The starting design is an 81-residue minibinder that lays two helices against a mostly helical face of its target, a polymerase beta nucleotidyltransferase domain-containing protein from Bacillota. All structures and changes in binding described here are computed, not measured.

Target: MAATGELEKHKKEKLFALFRNNNILAVYLFGSRADGTAFADSDYDFGILLRETPALEKASSIMMEIQDEAAKILNCKIDVVVLNTATIEQKFLIISRGLLLFSEDDNLRTDFEDVTIRDYLDFKPFLDAYRRDVREAIKAGEFYA

Starting binder: SAEERLERQIKKLKKHGERYVKRYERMKKRYKKGKEKTTDEETRKKFEELIKELEEDLKQFEKDYENAIELIKRRHEQELA

This is the structural model for those sequences.
């Protein structure tokens, strides 16, 4: 098993075929396999981007299929996040810290990234204020009291 | 091309930053007006605190904005490598 971030060619070809068959626009590898802290038995974490935001049942069906089929190909557990419906923070963390594994249309992918960055920058001040308030409550004993 | 995508991404982020600064200026002006109109000292101090927090939020936004610019550039460099 290639634990160095480079997959065997035939495994990549099978993965890319799987992604194309499911009309996936882009896939990001994130987590320990992306940041170099993975062990041989570590999960693969995929963030998948679909061309259109799916209905909830469709998203679950695609997640399950990718998890099951990619696990057969990679012989490891696969965890999938559907980026289209992920939280703002999840979207940003995955695109910023992840490695781009697959991209069918770079223009549409970067359009998604642009919106995600913009939305995160809008959200960040509220997140920072919340975290500051939580830290102060913890220091004062109010949050746990 | 990759270069054209990079230029479009930077341009969109710049436009977003400009809109943020405009919203900041409008909110700061609103708080300053509230501070000037109140006769209650505690309310005046609350507006002063809101203005200070808003200024600190702008400084943090500028840091986050610059980090987003660097992220876009690093992703572009990784795609070329």

On binder helix 1, R5, Q9, K12 and H16 follow an acidic stretch of the target, meeting D106, D111, D114 and D122. On helix 2, L71 and I72 cover target I117, while D64, R75 and E79 form salt bridges with target K124, E113 and R109, respectively. Each round mutates the parent sequence, the best binder so far.

Round 1. Are Q9R, Y20K and E53N tolerated without loss of predicted affinity?

Result: Yes, and predicted affinity even improves greatly. Q9 hydrogen-bonds to target D114, whereas R9 forms salt bridges with target E113 and D114. K20 pairs with target D122, and N53 reaches target R132. Positive charge probably suits this acidic stretch, though no mutation can be credited alone. This variant becomes the parent sequence.

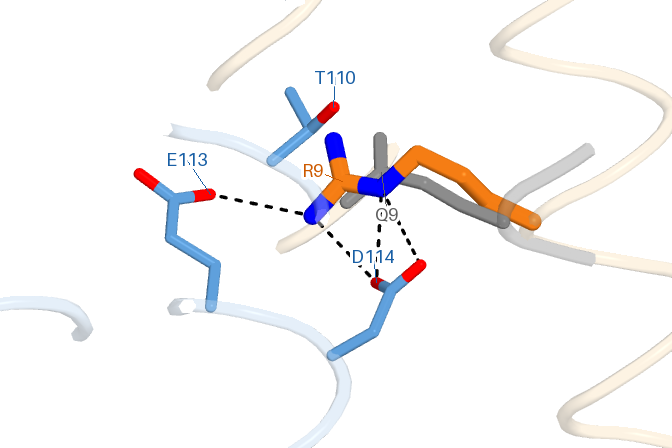
Q9R beside target T110, E113 and D114, with the old side chain gray, the new one orange and target residues blue. In every panel, a dashed line is a polar contact in that particular model; some don't hold up in repeat predictions, and the text doesn't count them.

Round 2. Can R9H, L71Y and R75L be regarded as beneficial for modelled engagement of the target?

Result: No, they are predicted to be highly detrimental. The variant cannot be placed reliably, so its contacts are unknown. Losing the arginines that pair with target E113 and D114 is a plausible cause.

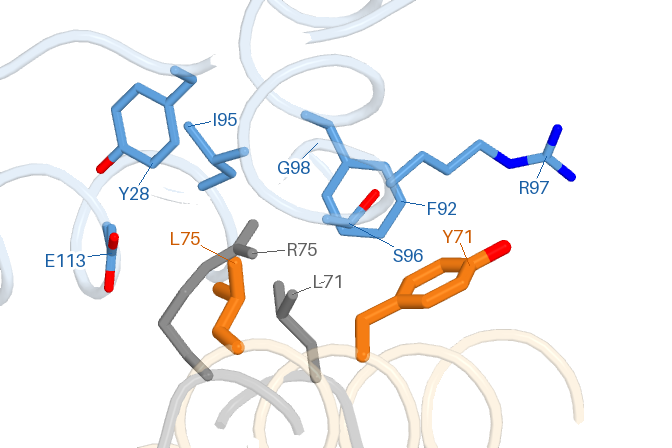
R75L and L71Y near target F92, I95, S96 and E113.

Round 3. Is the N53F, Q60H, D64V variant expected to bind worse than the parent sequence?

Result: Yes, its predicted binding is worse. The binder shifts: F53 meets target Y130, H60 grazes target F123, and V64 rests on target Y120 and L121. Salt bridges from D64 to target K124 and from D57 to target R132 disappear, perhaps outweighing the new packing.

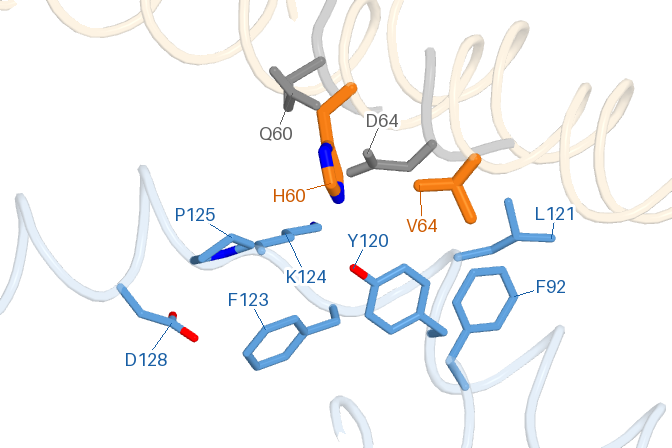
D64V and Q60H near target Y120, L121, F123 and K124.

Round 4. Does the R9Y, I72V, R75F variant retain less predicted affinity than the parent sequence?

Result: Yes, it is computed to retain far less. The binder sits differently, with the new side chains gathered around target Y130. Aromatic rings cannot reproduce the arginines' salt bridges to target E113, which may help fix the original placement.

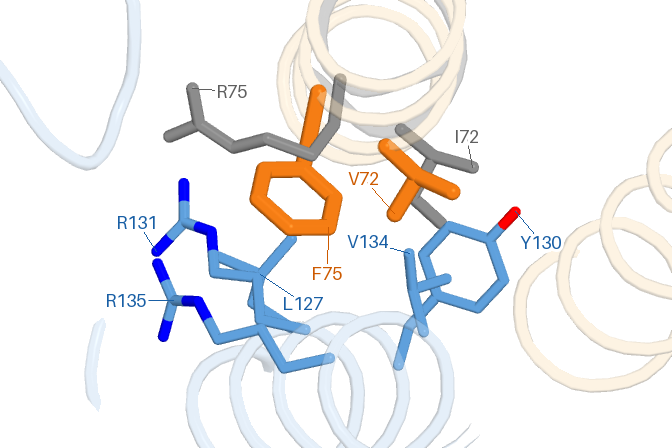
R75F and I72V near target Y130, R131 and V134, with the old binder laid onto the new pose.

Round 5. Would R9W, L13F and Y65L likely compromise the binder's hold on the target?

Result: Yes, the predicted hold weakens greatly. No dependable arrangement emerges. Tryptophan removes R9's charge, and a larger ring may crowd target I117 where L13 rests, but both explanations are inferences.

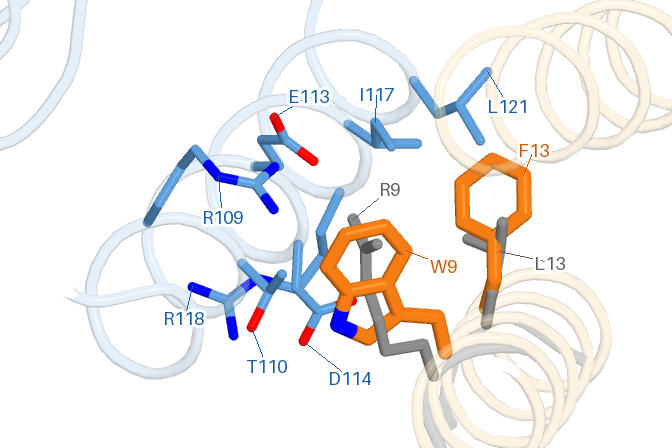
R9W and L13F near target E113, D114 and I117.

Round 6. Are H16N, F61L and L71N tolerated without loss of predicted affinity?

Result: Yes, predicted affinity is about unchanged, and the parent sequence stays. N16 loses histidine's hydrogen bond to target D122, N71 loses leucine's packing on target I117, and L61 remains peripheral. Those contacts may be dispensable, or offset by R5's new hydrogen bonds to target N107 and T110.

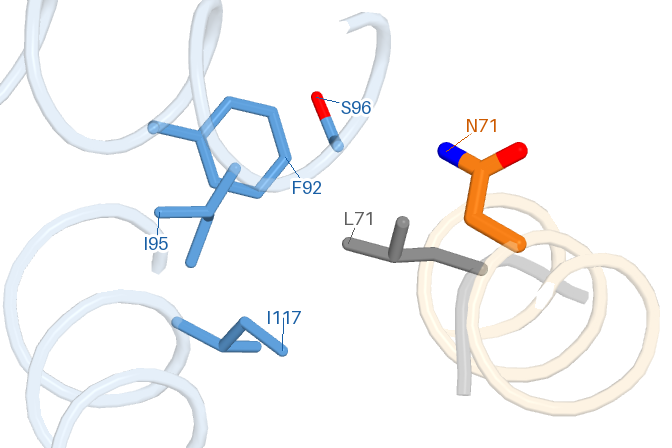
L71N beside target F92, S96 and I117.

Round 7. Can N53Y, D64A and L71D be regarded as beneficial for modelled engagement?

Result: No, they are predicted to be detrimental. Y53 leaves target R132, A64 touches target K124 without a salt bridge, and D71 keeps target S96 but loses I117. The missing charge pair and a carboxylate near hydrophobic residues could both contribute.

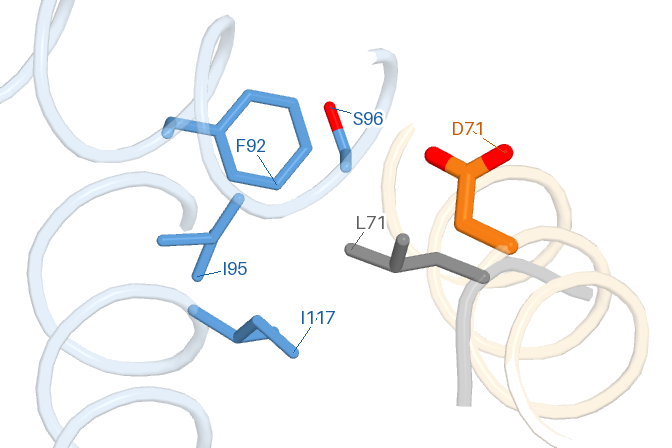
L71D beside target F92, I95, S96 and I117.

Round 8. Is the R26E, T43D, Y65V variant expected to bind worse than the parent sequence?

Result: No, its predicted binding is better, and it becomes the parent sequence. Binder positions 26 and 43 make no lasting target contact, and V65, like tyrosine, only grazes target L121. Binder F61 now settles against that leucine, but the contacts do not clearly explain the gain.

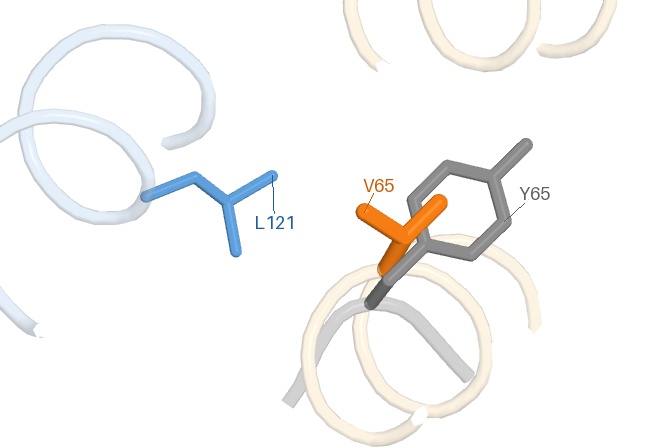
Y65V beside target L121.

Round 9. Does the R5I, V65I, R75E variant retain less predicted affinity than the parent sequence?

Result: Yes, it is computed to retain less. I5 gives up the salt bridge to target D106. E75 loses hydrogen bonds to the target backbone at I95 and G98 and puts negative charge beside target E113. Packing of I65 against target L121 apparently cannot compensate.

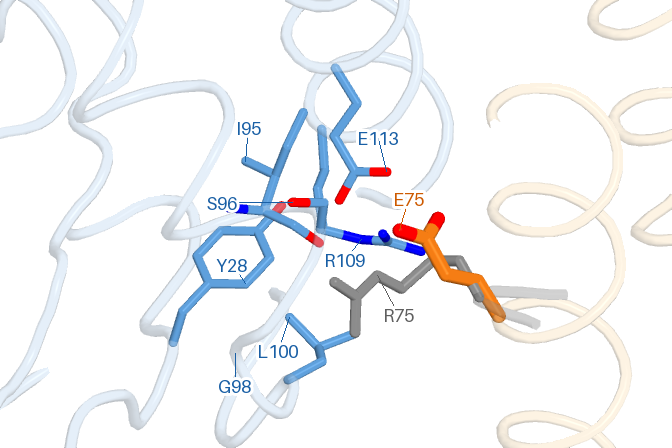
R75E near target I95, G98, R109 and E113.

Round 10. Would R5V, R9Q and D64E likely compromise the binder's hold?

Result: Yes, the predicted hold weakens greatly. V5 retains only target T110, and Q9 offers hydrogen bonds in place of salt bridges to target E113 and D114. E64 still pairs with target K124, so the lost positive charges seem likelier causes, although contacts with target R132 also vanish.

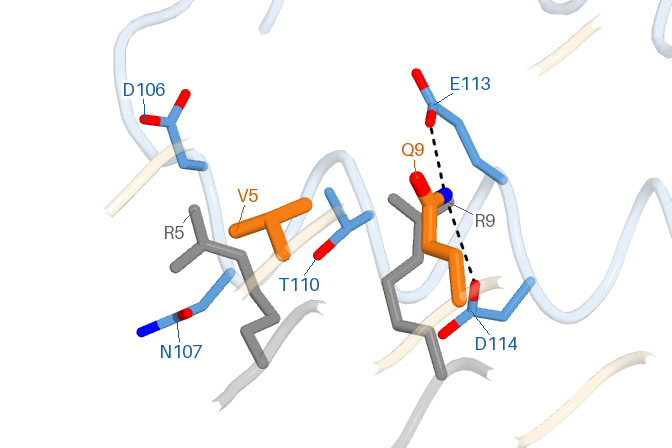
R9Q and R5V near target D106, T110, E113 and D114.

Round 11. Are R9H, R75T and E79S tolerated without loss of predicted affinity?

Result: No, predicted affinity falls. H9 and T75 hydrogen-bond to target D114 and E113, respectively, where the arginines form salt bridges, and S79 drops the pairing with target R109. Neutral polar groups appear to be insufficient substitutes here.

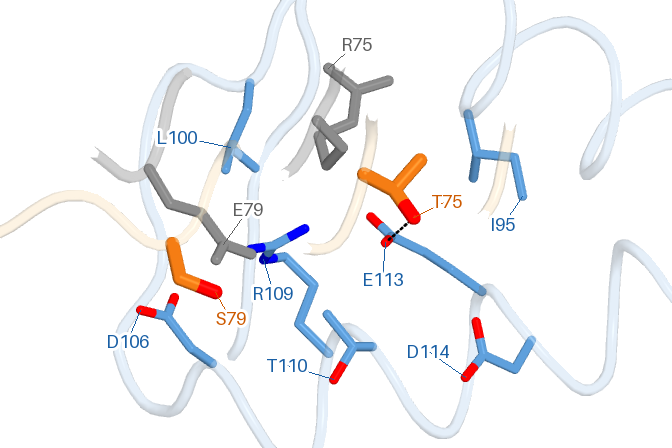
R75T and E79S near target D106, R109 and E113.

Round 12. Can R5K, N53T and D64W be regarded as beneficial for modelled engagement?

Result: No, they are predicted to be highly detrimental. K5 keeps its charge and makes hydrogen bonds, yet loses the salt bridge to target D106, suggesting that arginine's shape matters. W64 lies against target L121, K124 and P125 without a charge pair, and both T53 and D57 disengage from target R132.

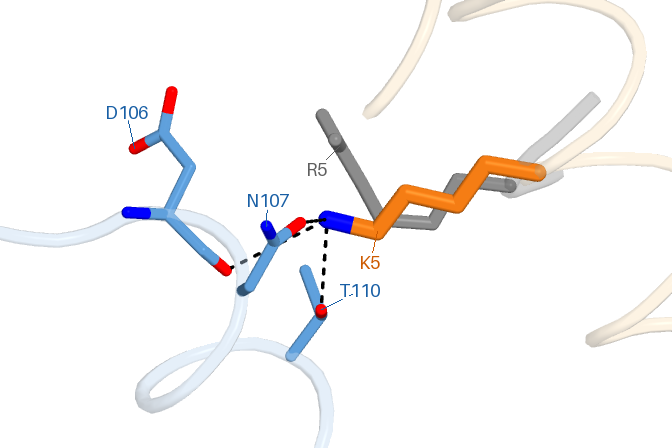
R5K beside target D106, N107 and T110.

Round 13. Is the H16F, D57E, R75M variant expected to bind worse than the parent sequence?

Result: No, its predicted binding is better, and it becomes the parent sequence. F16 trades a hydrogen bond for broader packing across target R118, L121 and D122. E57 moves from target R132 to P125. M75 gives up arginine's polar bonds but rests on target I95 and E113, while L71 gains target F92. Better packing and relief of repulsion from target R109 may contribute.

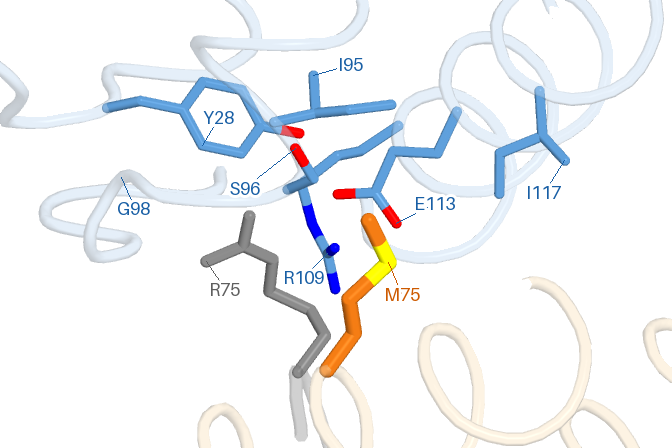
R75M near target I95, R109 and E113.

Round 14. Does the R5A, R9N, E79M variant retain less predicted affinity than the parent sequence?

Result: Yes, it is computed to retain far less. Its position on the target is uncertain. The mutations remove the charged partners of target D106, E113, D114 and R109, probably loosening this end of the interface.

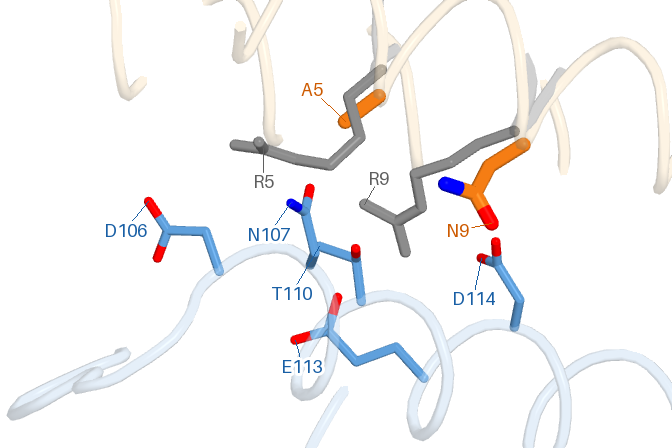
R9N and R5A near target D106, E113 and D114, with the variant laid onto the earlier design's pose.

Round 15. Would Y24K, F47M and E57P likely compromise the binder's hold?

Result: Yes, the predicted hold weakens. None of the new side chains steadily touches the target, whereas E57 and, faintly, Y24 meet target P125. Proline may also disturb binder helix 2, since it lacks the backbone hydrogen needed for helical bonding.

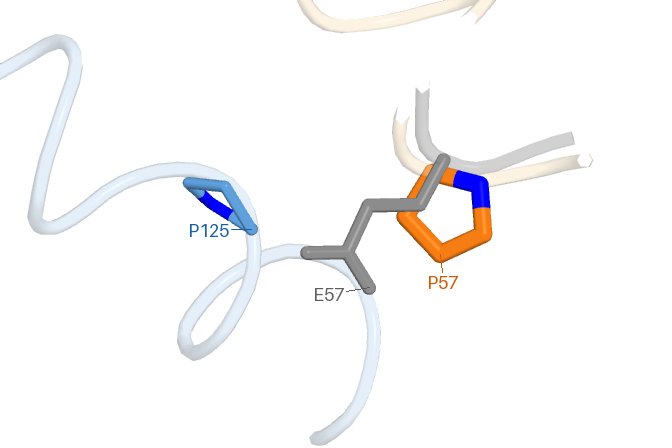
E57P beside target P125.

Round 16. Are R5E, D64E and E79Q tolerated without loss of predicted affinity?

Result: No, predicted affinity falls. E5 loses the salt bridge to target D106, E64 now merely touches target K124, and Q79 reduces the pairing with target R109 to a hydrogen bond. M75 also leaves target I95. Poorer charge matching is a likely explanation.

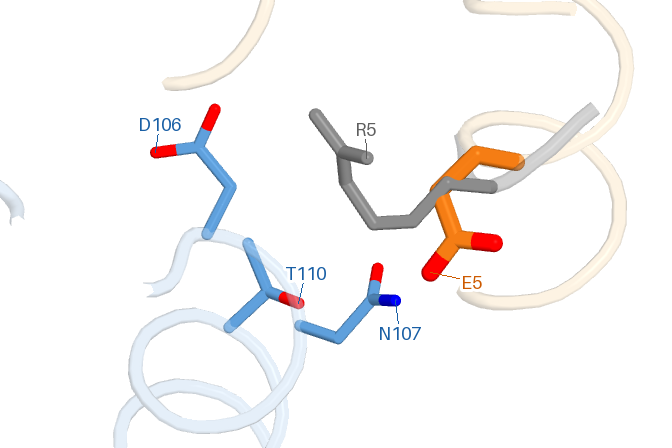
R5E beside target D106, N107 and T110.

The best design comes from round 13 and is predicted to bind far better than the start. It carries Q9R, H16F, Y20K, R26E, T43D, E53N, D57E, Y65V and R75M.

Final binder: SAEERLERRIKKLKKFGERKVKRYEEMKKRYKKGKEKTTDEEDRKKFEELIKNLEEELKQFEKDVENAIELIKRMHEQELA

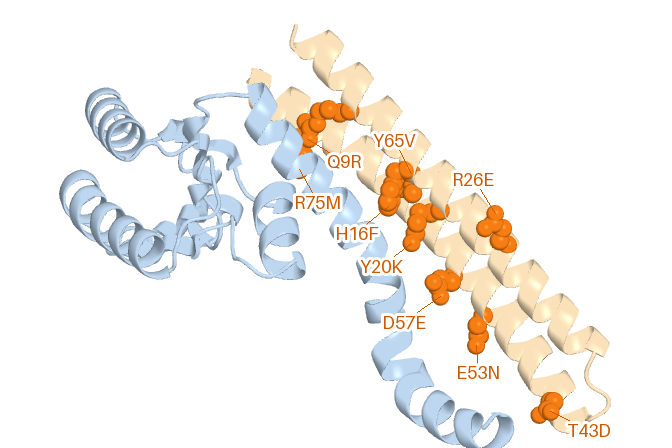
The final complex, with the target pale blue, the binder pale orange and side chains that differ from the start as orange spheres.

Because mutations always come in groups, preferences at single positions are inferences. On binder helix 1, the predictions favor positive side chains along the acidic stretch: R5 for target D106, R9 for target E113 and D114, and K20 for target D122. On helix 2, they favor acidic D64 and E79 opposite target K124 and R109. Hydrophobic packing completes the interface, with F16 on target L121, L71 and I72 on target I117, and M75 on target I95, though asparagine is tolerated at binder positions 16 and 71 in one combination.

The predictions argue against replacing binder R5, R9, D64 or E79, since every variant that does so fares worse. They also discourage acidic residues at binder positions 71 and 75, and proline at position 57 within helix 2.